Side-chain changes in a minibinder against a Planctomycetia dTTP/UTP pyrophosphatase

The starting design is a helical minibinder of 65 residues, and modelling finds no dependable position for it on its target, the dTTP/UTP pyrophosphatase from Planctomycetia. All the structures and binding outcomes described here come from computation, and none has been measured.

Target sequence: MYPSLILASGSPRRRELLTVAGINFQVRLPHADAETPPQAGESPRETVLRLAREKAANVALRTDEGIILAADTLAQCDGLPLGKPRDRAHAREILQTLRGREHTVVTAICLWRRPDDFVAVDAAESHLRMRMLRDEEIESYLDTGLWEGKAGAFGLQDRIDWIEVVNGSQSNVVGLPLELLAILLMNFHE

Starting binder sequence: LAEEILREAREAMKAIVHDPSLSEEEYQEEVKRLLSAVYDEMVERGVLSSLKDFFRIVQDLAKLR

Predicted complex (target, then binder):
Amino acid sequence: MYPSLILASGSPRRRELLTVAGINFQVRLPHADAETPPQAGESPRETVLRLAREKAANVALRTDEGIILAADTLAQCDGLPLGKPRDRAHAREILQTLRGREHTVVTAICLWRRPDDFVAVDAAESHLRMRMLRDEEIESYLDTGLWEGKAGAFGLQDRIDWIEVVNGSQSNVVGLPLELLAILLMNFHE
Amino acid sequence: LAEEILREAREAMKAIVHDPSLSEEEYQEEVKRLLSAVYDEMVERGVLSSLKDFFRIVQDLAKLR
Repeated sequence: MYPSLILASGSPRRRELLTVAGINFQVRLPHADAETPPQAGESPRETVLRLAREKAANVALRTDEGIILAADTLAQCDGLPLGKPRDRAHAREILQTLRGREHTVVTAICLWRRPDDFVAVDAAESHLRMRMLRDEEIESYLDTGLWEGKAGAFGLQDRIDWIEVVNGSQSNVVGLPLELLAILLMNFHE
Repeated sequence: LAEEILREAREAMKAIVHDPSLSEEEYQEEVKRLLSAVYDEMVERGVLSSLKDFFRIVQDLAKLR
């Protein structure tokens, strides 16, 4: 049986992924100032690794015992990060950039055990191709509101026919690479 | 097919567990490499039915220590 986790994330998608995987967890959110600002020259992989570790550390400071799980996700196209959309207009711009092109999604996981402060951090990468979308398809999707809070302004499960995962896991694209989590958790058994 | 992959994985895991030359850090790196290779092969061959099954495989292999 896998250990119970403290999920340092408010993401409904990450909660759902853990539930489907059969992992018991409780939620304890990092503080709003847990993440440090962007650092010059930092790759998307380096960014998510740092932010996942920082969120885990923030929760760990307020945890006497347990295994904290934090994650951070970034989408990129041609080396440029595609973050989470600020609003509908920004979401439209992101989808217009991605249509007919390849992009990548990188998600980092940090596992942090209290009280001994054993830490494991790693990231998984998925390569995606989006078909050429018509403007009407983009506007119809934006009307659903499903784009909110998602790196790259869409979720794989929202429009299965839009996206092909060329390489890497689908759970990584959703926001929590369950295969990587399984591997890292083997070091957290007693 | 899946049984063949798992049999080879168990043998490889036993070899890692019984290698007296590995530090704890080296042991952990070798096991991560093995499990990543098992995952990749099961996906490539289409024999991994769910990620929950992979979680179970990892637990079973970890018991060999």

Each design adds one mutation to the reference, meaning the best design up to that point, and is compared with it. Mutations are always in the binder.

The first design is Gln28Leu, in the binder's second helix. With the starting design unplaced, Gln28 has no contacts that can be assigned. The mutation is predicted to impair binding. The leucine variant also lacks a dependable position, so contacts cannot explain the difference, and the starting design remains the reference.

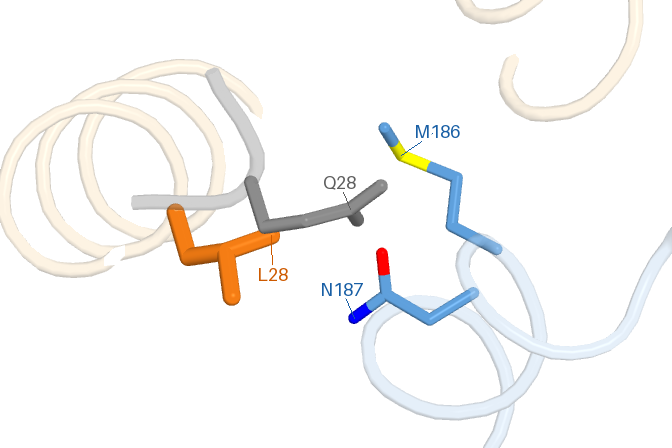
Gln28Leu near target Met186 and Asn187, with the old side chain in gray, the new one in orange and target residues in blue. Each close-up shows one of several predicted models, with close polar atoms joined by dashes; the text goes by what most predictions agree on, which may be fewer bonds.

Lys52Pro changes a residue in the third helix, again one without assignable contacts. Predicted binding is much stronger, and this design becomes the reference. The binder now takes up a defined position, with Pro52 against target Ala21 and Gly22, where a target helix gives way to a loop. These small residues allow a close approach, which probably suits a compact, uncharged ring better than a long, charged lysine. Proline also restricts its own backbone and may steady the start of the third helix.

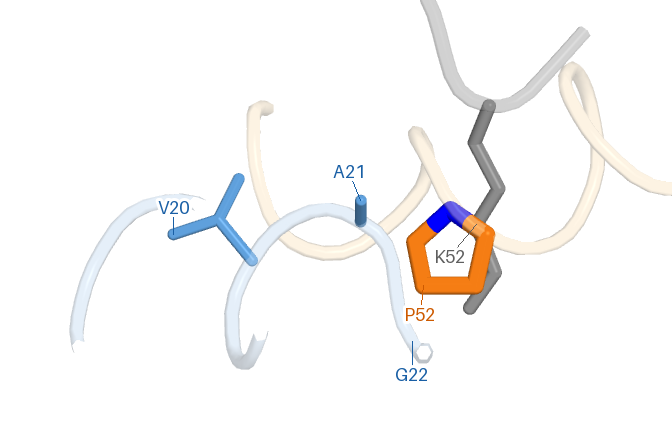
Lys52Pro beside target Val20, Ala21 and Gly22.

Gln28Glu is made on this new reference, where Gln28 rests against target Ile183. The mutation is expected to help, and it is carried forward. Glu28 keeps the Ile183 contact and adds a hydrogen bond to target Asn187. Glutamate has nearly the shape of glutamine, and its carboxylate is a good acceptor for an asparagine amide, so the added bond is a plausible source of the gain. The leucine tried earlier could not form such a bond, although it was tested in a binder that had no defined position.

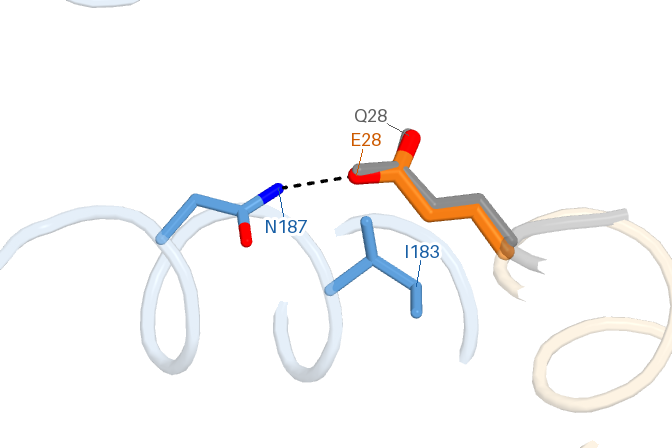
Gln28Glu with target Ile183 and Asn187.

Leu35Lys alters a second-helix residue that lies against target Glu179. It is predicted to impair binding severely and is dropped. The binder can no longer be placed reliably. A lysine next to a glutamate might suggest a salt bridge, but Glu179 belongs to a largely nonpolar stretch of helix. Position 35 probably supplies hydrophobic contact, and partly burying a charge there may cost more than an ion pair could return.

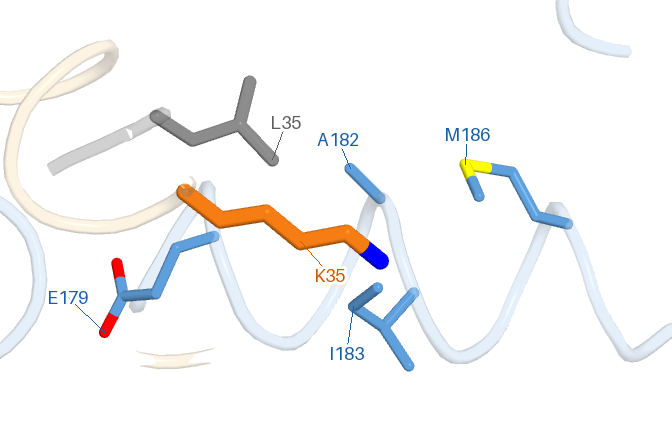
Leu35Lys laid onto the reference's pose, with target Glu179, Ala182, Ile183 and Met186.

Pro52Glu replaces the proline, which in the current reference touches target Val20, Ala21 and Gly22. Predicted binding is far weaker, so Pro52 stays. With glutamate the binder has no settled position, just as it had none with lysine. Since both signs of charge fare poorly, the likely preference is for proline's compact nonpolar shape, its rigid backbone, or both.

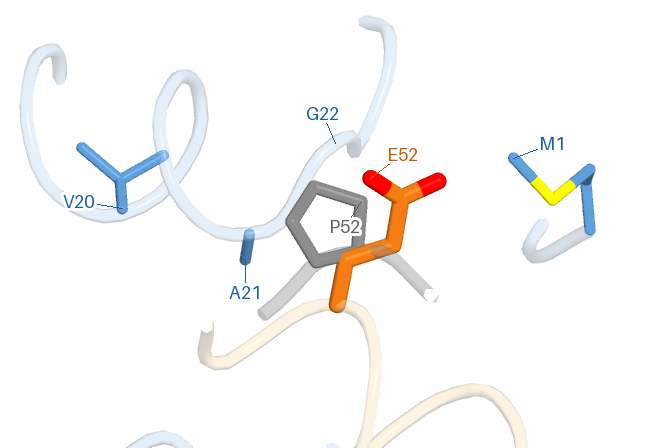
Pro52Glu near target Met1, Val20, Ala21 and Gly22.

Phe55Val is a change in the third helix. The Phe55 side chain contacts target Tyr2, Ala21, Leu178 and Ala182, and its backbone forms a hydrogen bond with Tyr2. The mutation is expected to hurt a great deal and is not kept. Val55 touches only target Ala182 and Leu185. Binder Leu51 and Pro52 also lose contact with target Val20, and binder Gln59 loses a hydrogen bond to the backbone of target Tyr2. Valine is nonpolar but seems too short to bridge the separate parts of the target that the ring reaches, and the losses elsewhere suggest that the whole helix shifts.

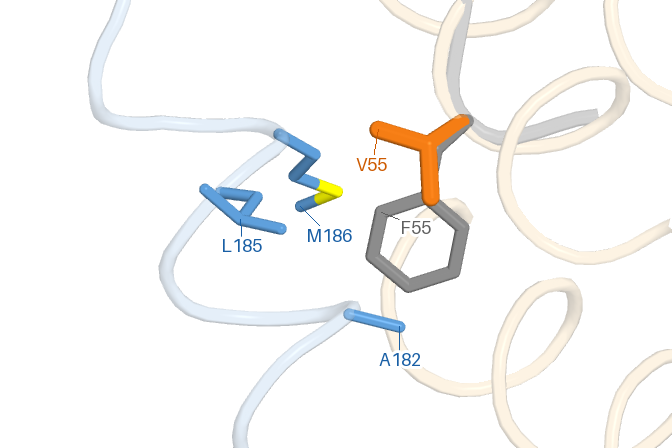
Phe55Val with the old binder laid onto the new pose, showing target Ala182, Leu185 and Met186.

Leu48Val shortens a third-helix side chain that leans on target Val20. Predicted binding is essentially unchanged, and the reference keeps its leucine. Val48 only grazes Val20. That this contact can fade at no evident cost suggests it is a minor part of the interface.

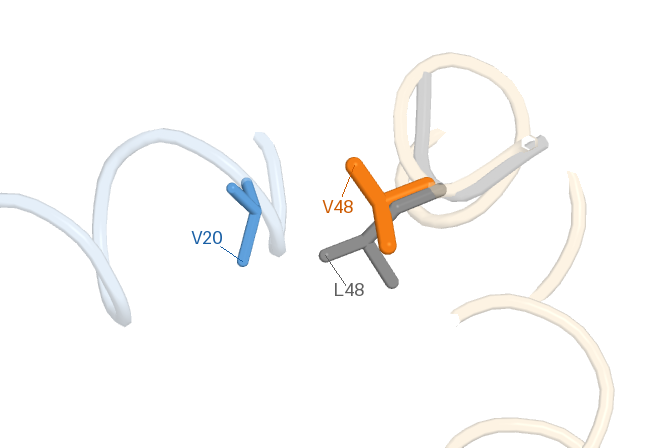
Leu48Val next to target Val20.

Tyr39Thr replaces a second-helix tyrosine that contacts target Leu17, Gln170, Ser171 and Leu178. Predicted binding is much weaker, and the mutation is discarded. The model finds no trustworthy placement for this variant. Tyrosine suits a mixed patch like this one, offering a broad ring to the leucines and a polar tip compatible with glutamine and serine. Threonine retains a hydroxyl but probably has neither the reach nor the surface to fill the space.

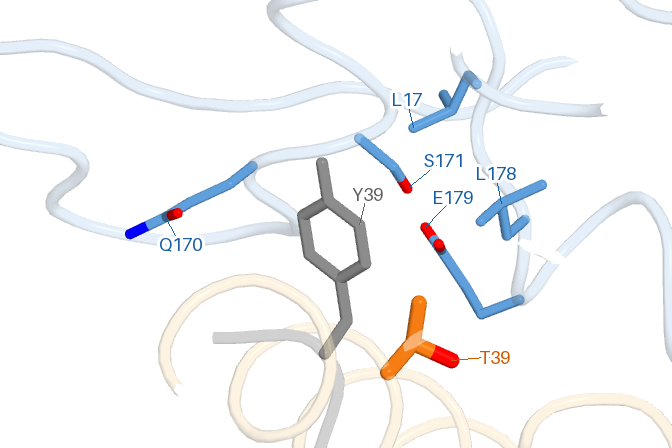
Tyr39Thr among target Leu17, Gln170, Ser171, Leu178 and Glu179.

Tyr39Arg puts a long, positively charged side chain in place of the same ring and its contacts with the two target leucines, Gln170 and Ser171. It is predicted to impair binding greatly, so Tyr39 is retained. The binder again loses its defined position. Arginine has ample reach, but it is flexible and would bring a charge close to nonpolar side chains. Together with the threonine result, this suggests that the site needs a large, uncharged, probably aromatic residue.

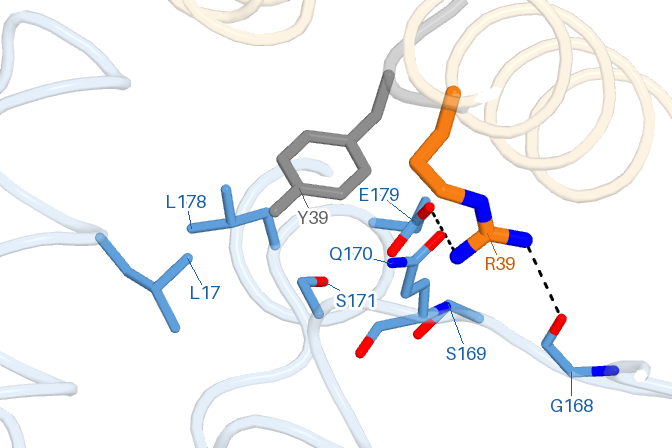
Tyr39Arg with target Leu17, Gly168, Ser169, Gln170, Ser171, Leu178 and Glu179.

Tyr27Thr changes a second-helix residue that has no consistent contact with the target. The mutation is expected to hurt badly, and the reference stands. The variant cannot be positioned with any certainty, a result the interface contacts do not explain. Tyr27 may support the binder's own fold, or the beta-branched threonine may suit the helix poorly.

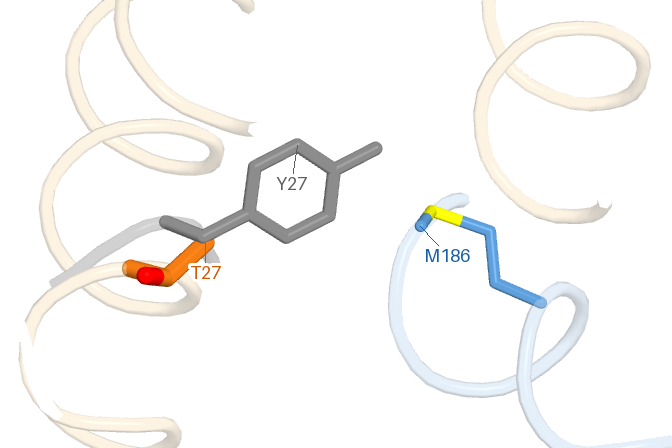
Tyr27Thr shown with target Met186.

Phe55Ala trims the ring that spans target Tyr2, Ala21, Leu178 and Ala182 down to a methyl group. Predicted binding is far weaker, and the design is set aside. Whereas the valine variant still had a defined position, this one has none. Alanine is very comfortable in helices, so the likely cause is the missing nonpolar bulk.

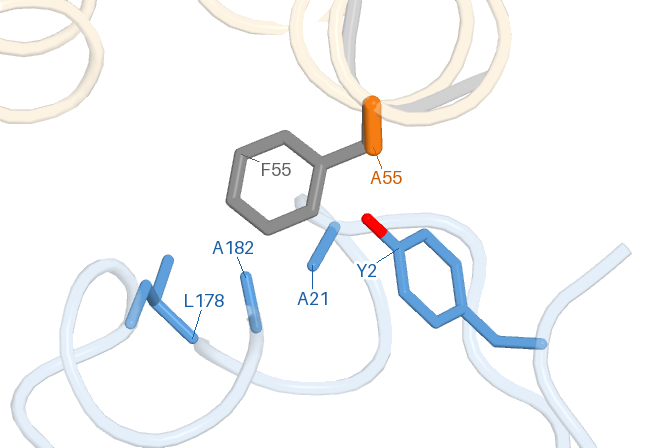
Phe55Ala laid onto the reference's pose, with target Tyr2, Ala21, Leu178 and Ala182.

Phe55Gly removes that side chain altogether, and with it the surface presented to the same target residues. This is predicted to impair binding sharply, and Phe55 remains. No reliable placement emerges. Glycine may also loosen the helix, but the simplest reading of valine, alanine and glycine together is that the position needs a large side chain to fill it.

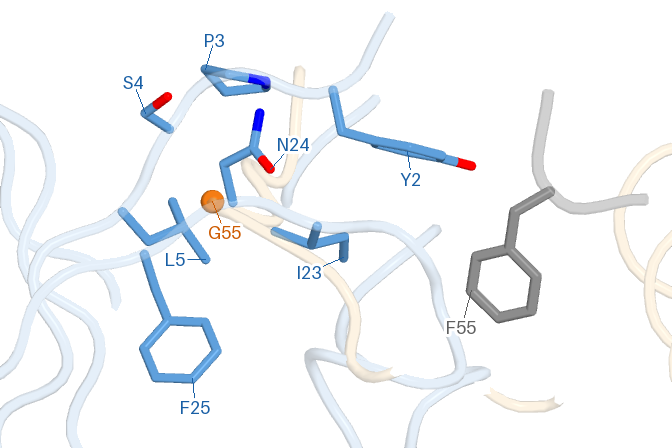
Phe55Gly with target Tyr2, Pro3, Ser4, Leu5, Ile23, Asn24 and Phe25.

Leu35Met returns to the leucine that sits against target Glu179. The mutation is predicted to improve binding, and the design becomes the reference. Met35 keeps the Glu179 contact and also reaches target Ala182. Elsewhere, binder Gln59 loses its hydrogen bond to the backbone of target Tyr2, and binder Ala62 loses contact with target Met186. Methionine is long and flexible like lysine but uncharged, so it probably extends the nonpolar contact along the target helix without the cost of burying a charge.

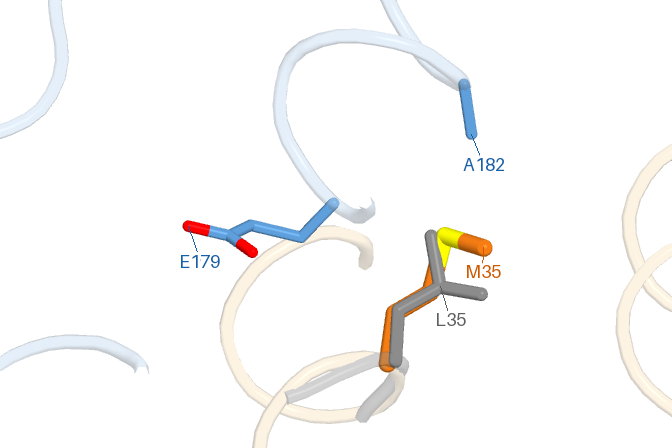
Leu35Met beside target Glu179 and Ala182.

Val43Phe enlarges a second-helix residue that only brushes target Gln170. Predicted binding is much weaker, and the valine is kept. Phe43 contacts target Gln157 and Ile160, outside the patch the reference uses. Added contacts would not by themselves explain the loss, but the bulky ring may keep the binder from seating as it did.

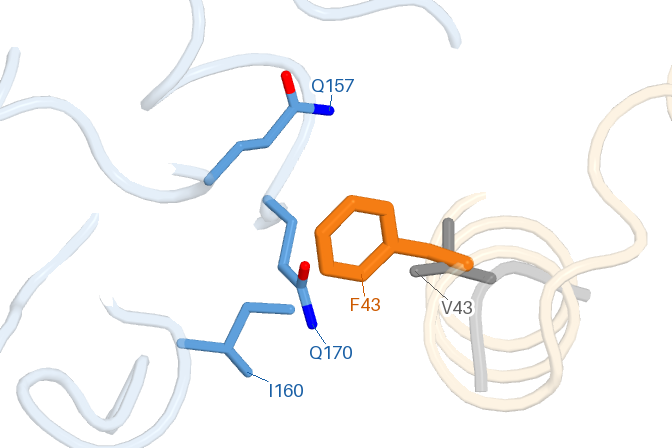
Val43Phe with target Gln157, Ile160 and Gln170.

Leu51Tyr replaces a third-helix leucine that touches target Val20. It is expected to help, and it is adopted. Tyr51 holds on to Val20 and reaches target Leu178 as well. Binder Tyr39 gains contact with Val20, and binder Phe55 with target Ile23 and Leu185. In exchange, binder Val58 moves off target Met186, and binder Gln59 gives up both its contact with target Met1 and a hydrogen bond to that residue's backbone. The larger ring appears to complete an aromatic cluster with Tyr39 and Phe55, all three touching Leu178, and this closer fit probably outweighs the losses at the edge.

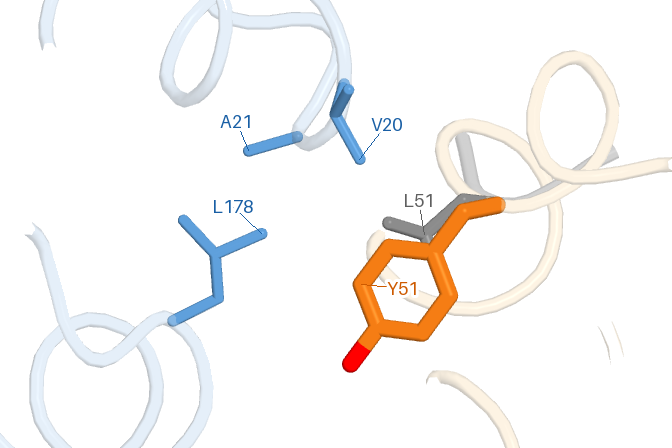
Leu51Tyr with target Val20, Ala21 and Leu178.

The best design overall is Gln28Glu + Leu35Met + Leu51Tyr + Lys52Pro. Its predicted binding is far stronger than that of the starting design, and its interface is modelled with confidence.

Final binder sequence: LAEEILREAREAMKAIVHDPSLSEEEYEEEVKRLMSAVYDEMVERGVLSSYPDFFRIVQDLAKLR

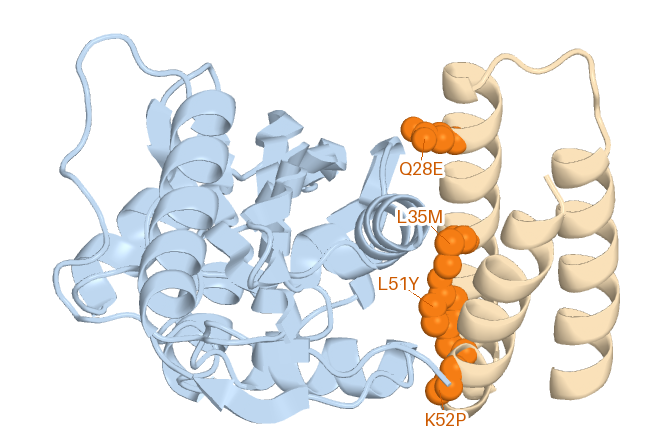
The whole final complex, with the target in pale blue, the binder in pale orange and the side chains that differ from the start as orange spheres.

The predictions favor a binder whose second and third helices cover the mostly nonpolar surface formed by target Leu17, Val20, Ala21, Leu178, Ala182, Ile183 and Leu185, with target Tyr2 and Gln170 at its margins. Large aromatic side chains at binder positions 39, 51 and 55 carry the center. Proline is preferred at 52, against the end of a target helix, and a flexible nonpolar residue such as methionine at 35. Polar contacts suit the rim, where binder Glu28 forms a hydrogen bond with target Asn187. Binder Asp40 makes another with target Gln170, and binder Gln59 with the backbone of target Ala182, though neither was tested by mutation. Position 48 tolerates either leucine or valine.

The predictions disfavor lysine at 35, arginine at 39 and either charge at 52, as well as smaller side chains at 39 or 55 and a bulky ring at 43. They also favor keeping binder Tyr27, even though it makes no lasting contact with the target.